The binder, an antibody Fv, covers a surface of a Clostridium ASCH domain-containing protein that runs from the N-terminal strand and its aromatic neighbours to a cluster of basic side chains, with a proline-containing loop along one edge. All structures and effects described here come from a structure prediction model, and real binding may differ.

Target sequence: MEHYMTLFEKPFNLIKSREKIIEVRLNDKKRQLIRIGDLITFYKFPEKEEILTVKVLDKYVFEDFEQLYSNFDFSLFGCEEYTMKRMIDETYAIYTSEQEKVYGALGIKICLI

Starting design: VH: QVQLKESGPGLVAPSQSLSITCTVSGFSLTDSFVHWVRQPPGKGLEWLGIIAPNGAADYDSALMSRLSISKDNSKSQVFLKMNSLQSTDTAMYYCASEGESGSIAFAYWGQGTLVTVSA VL: DVLMTQTPLSLPVSLGDQASISCRSSQIQQYYFNKPYLEWYLQKPGQSPKLLIYKVSNRHSGVPDRFSGSGSGTDFTLKISGVEAEDLGVYYCFQASLDDYTFGGGTQLEIK

Computed backbone of the complex, before any changes:
Amino acid sequence: MEHYMTLFEKPFNLIKSREKIIEVRLNDKKRQLIRIGDLITFYKFPEKEEILTVKVLDKYVFEDFEQLYSNFDFSLFGCEEYTMKRMIDETYAIYTSEQEKVYGALGIKICLI
Amino acid sequence: QVQLKESGPGLVAPSQSLSITCTVSGFSLTDSFVHWVRQPPGKGLEWLGIIAPNGAADYDSALMSRLSISKDNSKSQVFLKMNSLQSTDTAMYYCASEGESGSIAFAYWGQGTLVTVSA
Amino acid sequence: DVLMTQTPLSLPVSLGDQASISCRSSQIQQYYFNKPYLEWYLQKPGQSPKLLIYKVSNRHSGVPDRFSGSGSGTDFTLKISGVEAEDLGVYYCFQASLDDYTFGGGTQLEIK
């Protein structure tokens, strides 16, 4: 199955350079349907002029983003020199704590194709 | 002069499948995003899905198990398929294209095609 | 999933009044140097929707300057200064985000 998704410029460029291999999202209803072996096409938000296609290698589900980030080296997110506080602050610039409580956190392990 | 025109079956029985064709002109499907939107009679607009230039698609979370969007670039056609129709799927169905800069989600709209799901 | 809550559901006005329509997002709408992809549409009876405002505050070509959009974060507003008869119809907000595309429930602008 092939999924359409978007990325902000920074994570987009980090995946393009192969520095980021785990993408992080809410584990909402749509993301729950992503399966290992699926393809994801990422368009760079908001202009959607650049594209990356990845294959899903694995999925990791956690109750919240802090648990997700605690289970991996931050280099896998392209955030090698980040603190946990910075990881969480940047996550909450996108998602609310209410969404986090309802859906939980998803890590998607990917490789460029 | 961008144009989109939907063509659908009109009347469909419950539990059957819906197929609607959006024929476009004035732009290339290899460069453009196309959305599907529906509106039940007397109700609001509901986003159904999008198809990207490369053919990847996304869908409304509540309907995605029943929806499929595909296209034929050479025929300038986008297709919506919905399975397991219910009376609540009665609606005006629109296709719409994004603007060239990607700044506008629904820059151009078709006129819509009414689909009635009735026994 | 992102929800867009639009208020009021119905807005009766007299011609010449100012109208104000609110749209609230369940997800923060913030993008670095760019305004969010938040749009306003007008649908007149029997017609397809037409774009009024894109990226929160930009008027689409041909839209009168009595229409203005504003907002940030989760709260957005469309204002119409000096409502005219051609402005009557149903207004929808719309958002595009990383995860979802969502219309608000609509606000019917009608004469008292």

Binder residues carry the prefix H: (heavy chain) or L: (light chain) and are numbered sequentially along each chain; residues without a prefix belong to the target. Initially, CDR-H2 lies over Tyr4 and Tyr43, CDR-L3 reaches from Phe8 to Arg25, Lys30 and Arg31, and CDR-L1 meets Phe45, Pro46 and Tyr95. Each round is built on, and compared with, the best design so far, called the working design.

Round 1 makes the change L:Leu98→Gln in CDR-L3. The leucine rests against Thr6, Leu7, Phe8 and Phe45, and its backbone hydrogen-bonds to Thr6. If the binder takes on this change, its engagement with the target will likely be impaired. Glutamine touches Thr6, Phe8 and Arg25 but gives up Leu7, Phe45 and the hydrogen bond. A polar amide probably suits this largely nonpolar patch poorly, and the leucine stays.

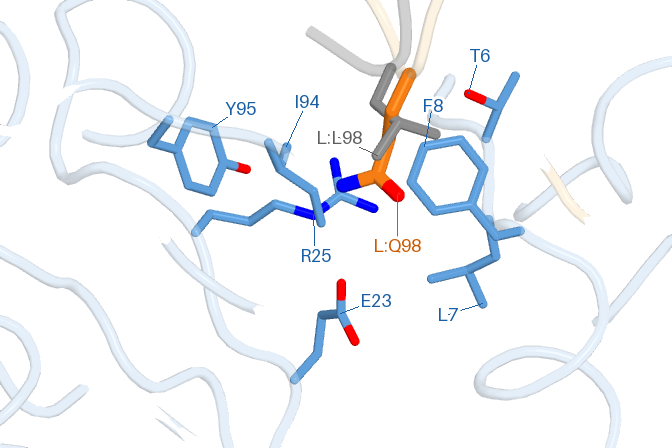
L:Leu98→Gln near Thr6, Leu7, Phe8 and Arg25, with the old side chain in gray, the new one in orange and target residues in blue. These views use one predicted model apiece and draw its polar contacts as dashes; the text follows the consensus of the predictions, so the two can differ.

Round 2 combines H:Asp58→Tyr, L:Ala96→Leu and L:Leu98→Thr. The aspartate lies against Tyr4 and forms a salt bridge with Lys30, the alanine grazes Phe45, and the leucine occupies the Phe8 patch. Applied to this binder, the set is predicted to be detrimental to binding, and it is dropped. H:Tyr58 contacts Tyr4 and Lys30 and hydrogen-bonds to Arg31, L:Leu96 meets Phe45, and L:Thr98 shifts to Tyr95 and Arg31. Losing the salt bridge and vacating the patch may outweigh these gains, although the individual effects cannot be separated.

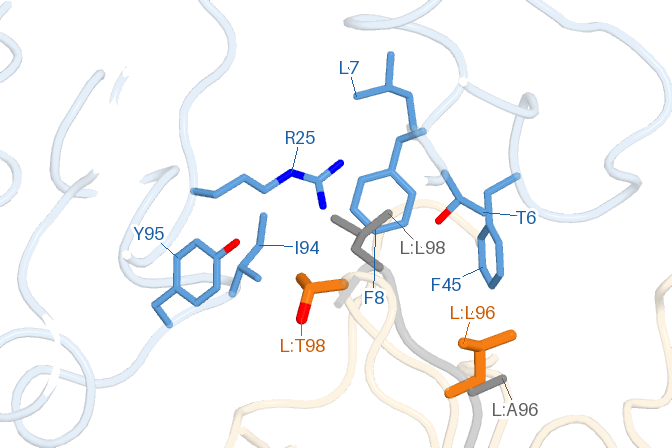
L:Leu98→Thr and L:Ala96→Leu near Phe8, Phe45 and Tyr95.

Round 3 introduces L:Tyr32→Thr at a CDR-L1 position without lasting target contact. Our calculations indicate that the change disfavors complex formation, so it is not kept. Threonine likewise stays clear of the target, while elsewhere H:Asn54 loses its hydrogen bonds to Tyr43. The local contacts do not explain the result.

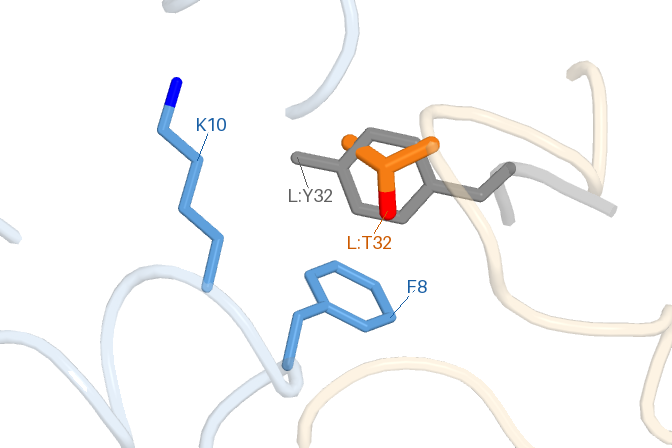
L:Tyr32→Thr, shown with Phe8 and Lys10.

Round 4 joins H:Ala52→Pro, H:Ala56→Val, L:Leu38→Val and L:Asp100→Pro. H:Ala52 sits on Tyr4 and Tyr43, H:Ala56 touches Glu2, Tyr4 and Thr41, L:Leu38 has no regular partner, and L:Asp100 pairs with Lys30. Should these changes be made, recognition of the target is expected to deteriorate sharply. The model cannot place this binder reliably, so no new contacts can be assigned. Two prolines might distort the loops, and one also removes a charge partner of Lys30, but no single change can be blamed. The set is discarded.

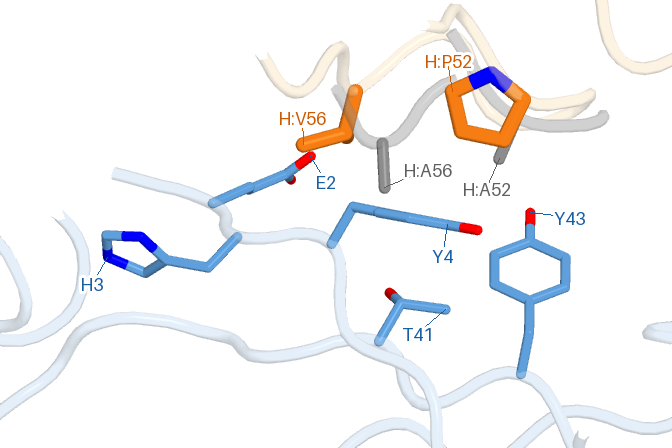
H:Ala56→Val and H:Ala52→Pro near Glu2, Tyr4 and Tyr43.

Round 5 tests H:Gly102→Ala in CDR-H3, where glycine only brushes Pro46 and Glu47. Once it is introduced, the Fv is predicted to become neither a tighter nor a weaker binder. The added methyl group rests on Glu47, a peripheral contact that apparently contributes little. The working design keeps glycine.

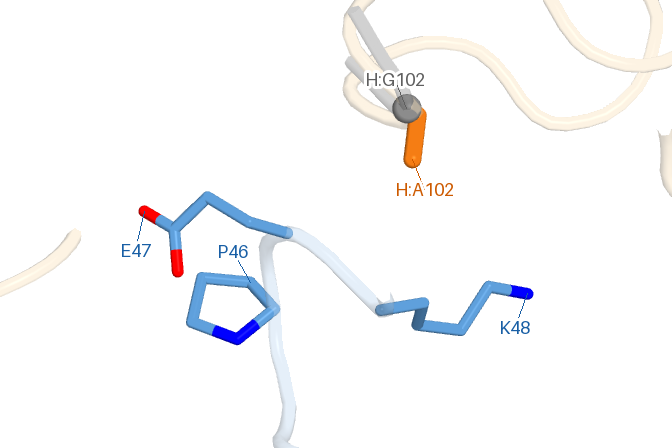
H:Gly102→Ala beside Pro46, Glu47 and Lys48.

Round 6 makes the change L:Asp99→Tyr. This CDR-L3 aspartate forms salt bridges with Arg25 and Arg31, touches and hydrogen-bonds to Tyr95, and bonds through its backbone to Lys30 and Arg31; it also lies near the like-charged Asp28. If the binder takes on tyrosine here, its engagement will likely be greatly impaired. The ring contacts Arg25, Ile94 and Tyr95 and retains a hydrogen bond to Tyr95, but both salt bridges disappear. Extra packing seems a poor substitute for charge between two arginines, and the aspartate stays.

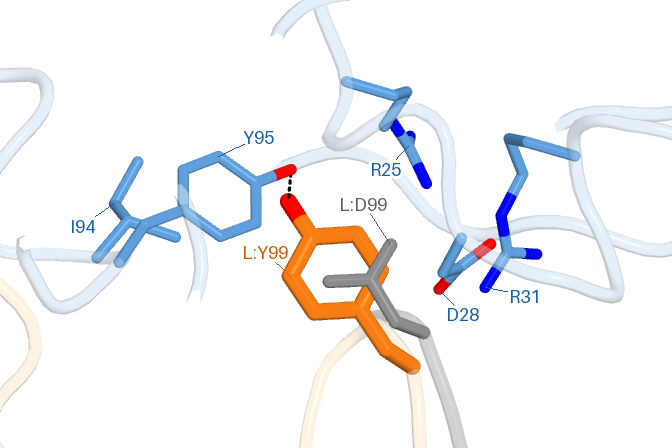
L:Asp99→Tyr among Arg25, Asp28, Arg31 and Tyr95.

Round 7 combines L:Tyr32→Phe, L:Tyr37→Ala, L:Leu38→Val and L:Leu98→Ile. L:Tyr32 and L:Leu38 lack persistent contacts, L:Tyr37 lies on Phe45 and Pro46 and hydrogen-bonds to the Pro46 backbone, and L:Leu98 covers the Phe8 patch. Applied together, the changes are predicted to be beneficial for binding, and all four enter the working design. L:Ile98 keeps the leucine's packing partners and adds Arg25, to which its backbone hydrogen bond moves. L:Ile28 gains contact with Ile94, whereas L:Ala37 scarcely reaches Phe45. The differently branched isoleucine may fit the patch better, but its contribution is not isolated.

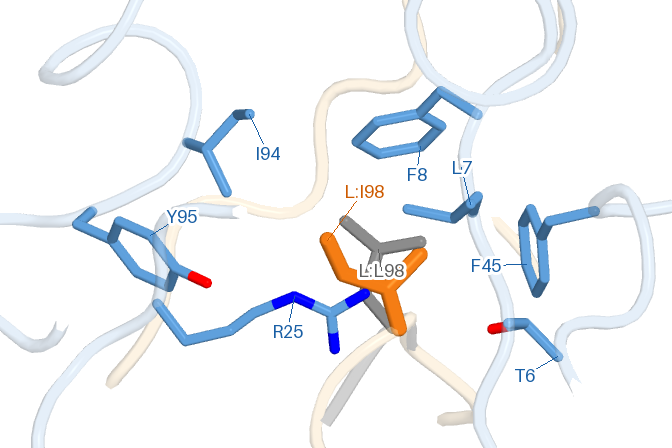
L:Leu98→Ile near Thr6, Leu7, Phe8, Arg25 and Phe45.

Round 8 brings H:Asp58→Glu, H:Tyr59→Leu and L:Asp100→Ile. All three original residues engage Lys30, the aspartates by salt bridges and the tyrosine through its backbone; H:Asp58 also touches Tyr4. Our calculations indicate that the combination disfavors complex formation, and it is set aside. H:Glu58 pairs with Lys30 and Arg31 but leaves Tyr4, H:Leu59 preserves the backbone bond, and L:Ile100 finds no stable partner. H:Ala52 and H:Asn54 also lose interactions with Tyr43. The cost may lie in the missing light-chain salt bridge and a looser seating of CDR-H2.

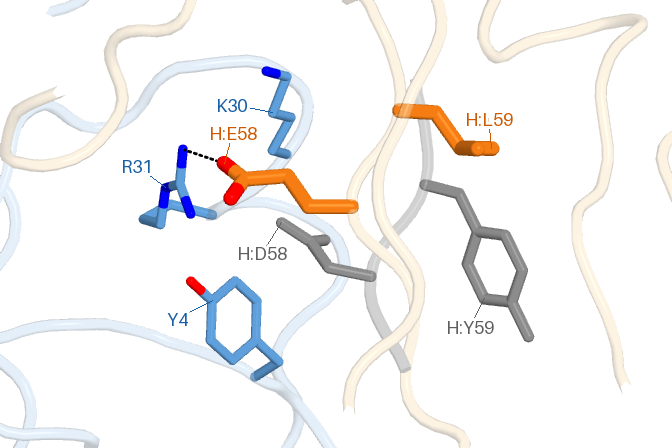
H:Asp58→Glu and H:Tyr59→Leu near Tyr4, Lys30 and Arg31.

Round 9 comprises H:Ser101→Pro, H:Gly102→Leu, H:Ala105→Pro and L:Tyr31→Ala. The serine skims Glu47, the glycine skims Pro46 and Glu47, the alanine has no consistent contact, and the tyrosine leans on Phe8 and Phe45. Should these changes be made, recognition is expected to deteriorate. Of the new residues only H:Leu102 reaches the target, and then lightly, while CDR-H2 loses hydrogen bonds to Tyr4 and Tyr43 and gains one to Glu2. Lost aromatic packing or a stiffened CDR-H3 could be responsible. None of the changes is kept.

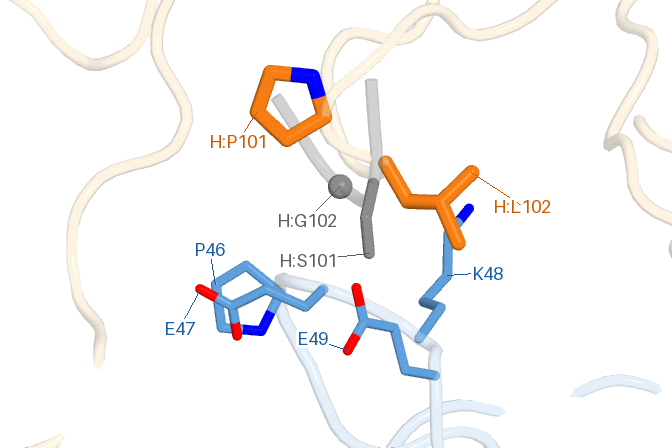
H:Gly102→Leu and H:Ser101→Pro beside Pro46, Glu47 and Glu49.

Round 10 tests H:Ala56→Val alone. In the working design this alanine touches Glu2 and Tyr4. Once valine is introduced, the Fv becomes a tighter binder in the model, and the change is carried forward. Valine adds His3 to those contacts, and fuller coverage of the N-terminal strand plausibly outweighs the loss of hydrogen bonds from H:Asn54 to Tyr43 and from H:Ala57 to Tyr4. This suggests that the outcome of round 4 arises from the accompanying changes or their combination with valine.

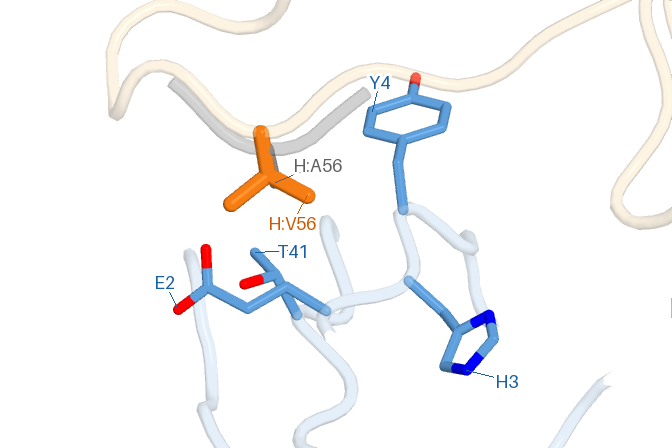
H:Ala56→Val against Glu2, His3 and Tyr4.

Round 11 combines H:Phe33→Leu, H:Val56→Thr and H:Asp58→Leu. All three original residues touch Tyr4; the phenylalanine also meets Tyr43 and Lys48, the valine meets Glu2 and His3, and the aspartate pairs with Lys30. If the binder takes on these changes, its engagement will likely be severely impaired. No dependable arrangement of the complex emerges, so the explanation is tentative: the surroundings of Tyr4 are altered on several sides just as a salt bridge is removed. The working design is unchanged.

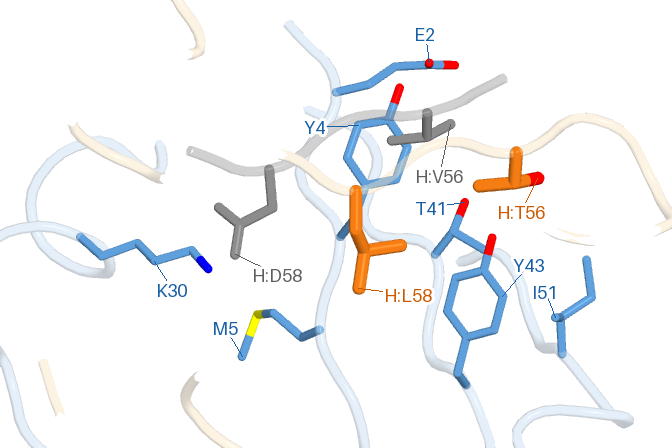
H:Val56→Thr and H:Asp58→Leu near Glu2, Tyr4 and Lys30.

Round 12 makes the change L:Asp99→Glu, lengthening the side chain that links Arg25, Arg31 and Tyr95. Applied to this binder, it is predicted to be strongly detrimental to binding. Glutamate holds Arg31 and Tyr95 but loses Arg25 and remains close to Asp28, and a new salt bridge from L:Lys55 to Glu47 does not compensate. Together with round 6, this implies that the site needs a negative charge at the shorter reach of aspartate, which is retained.

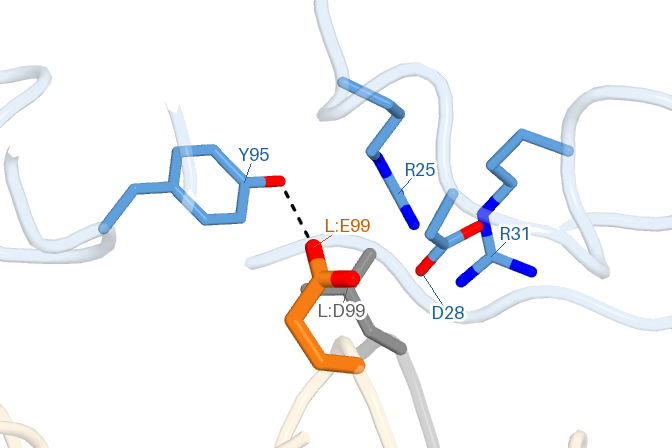
L:Asp99→Glu among Arg25, Asp28, Arg31 and Tyr95.

Round 13 joins L:Ala37→Tyr, L:Val56→Ala and L:Ser97→Thr. The alanine makes marginal contact with Phe45, the serine does so with Thr6 and Phe45, and the CDR-L2 valine has no lasting partner. Our calculations indicate that the set favors complex formation, and all three changes are adopted. The restored L:Tyr37 lies on Phe45 and Pro46, and H:Asn54 regains its hydrogen bond to Tyr43, although L:Tyr101 loses one to Lys48. As L:Ala56 and L:Thr97 add no contacts, the aromatic packing is a plausible cause, though it is not tested alone.

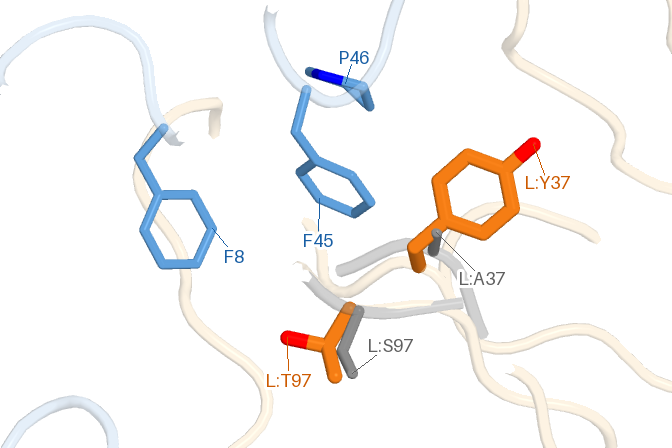
L:Ala37→Tyr and L:Ser97→Thr near Phe8, Phe45 and Pro46.

Round 14 brings L:Phe32→Leu, L:Ile98→Ala and L:Asp99→Pro. The phenylalanine has no persistent contact, the isoleucine fills the Phe8 patch, and the aspartate engages both arginines and Tyr95. Should these changes be made, recognition is expected to deteriorate greatly. Neither L:Leu32 nor L:Ala98 holds on to the target, and L:Pro99 merely grazes Thr6. Removing the nonpolar and charged anchors of CDR-L3 together probably accounts for this, and the set is dropped.

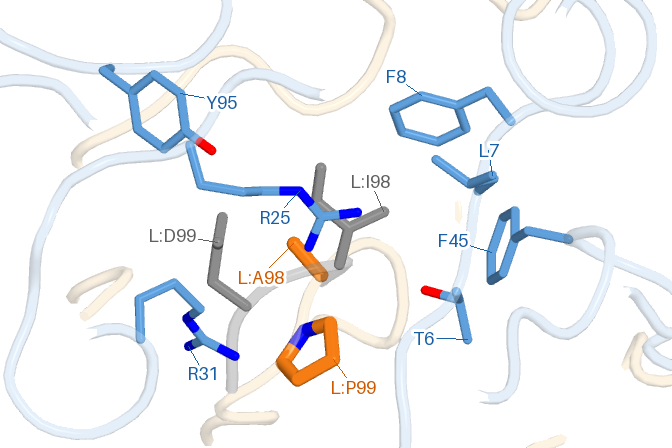
L:Asp99→Pro and L:Ile98→Ala near Thr6, Phe8, Arg25 and Arg31.

The best design overall is that of round 13, which is predicted to bind far better than the starting design and has a confidently modelled interface. It carries H:Ala56→Val, L:Tyr32→Phe, L:Leu38→Val, L:Val56→Ala, L:Ser97→Thr and L:Leu98→Ile.

Final design: VH: QVQLKESGPGLVAPSQSLSITCTVSGFSLTDSFVHWVRQPPGKGLEWLGIIAPNGVADYDSALMSRLSISKDNSKSQVFLKMNSLQSTDTAMYYCASEGESGSIAFAYWGQGTLVTVSA VL: DVLMTQTPLSLPVSLGDQASISCRSSQIQQYFFNKPYVEWYLQKPGQSPKLLIYKASNRHSGVPDRFSGSGSGTDFTLKISGVEAEDLGVYYCFQATIDDYTFGGGTQLEIK

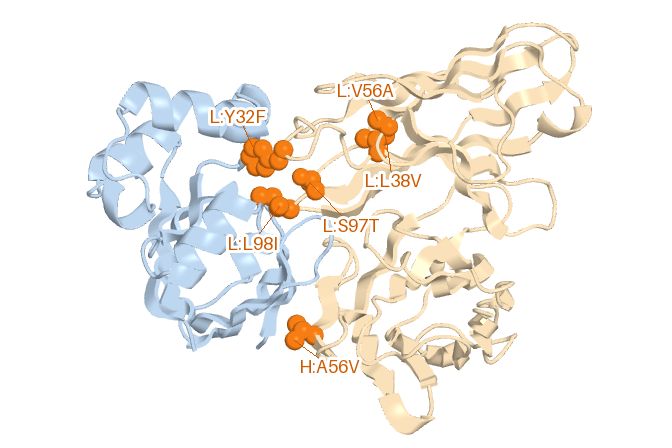
The whole final complex, with the target in pale blue, the binder in pale orange and the side chains that differ from the start as orange spheres.

Against this target, the predictions favor two adjacent anchors in CDR-L3: a branched nonpolar side chain, such as L:Ile98, on Leu7, Phe8 and Phe45, and the short carboxylate of L:Asp99 between Arg25 and Arg31. They also favor valine over alanine at H:56, along the N-terminal strand. With less certainty, because the evidence comes from combined changes, they favor aromatic rings at H:33 over Tyr4 and Tyr43 and at L:37 over Phe45 and Pro46, together with aspartates at H:58 and L:100 for Lys30. They disfavor polar or small residues at L:98, a longer or uncharged residue at L:99, threonine at L:32, and combinations that put prolines into the binding loops or take acidic partners away from Lys30.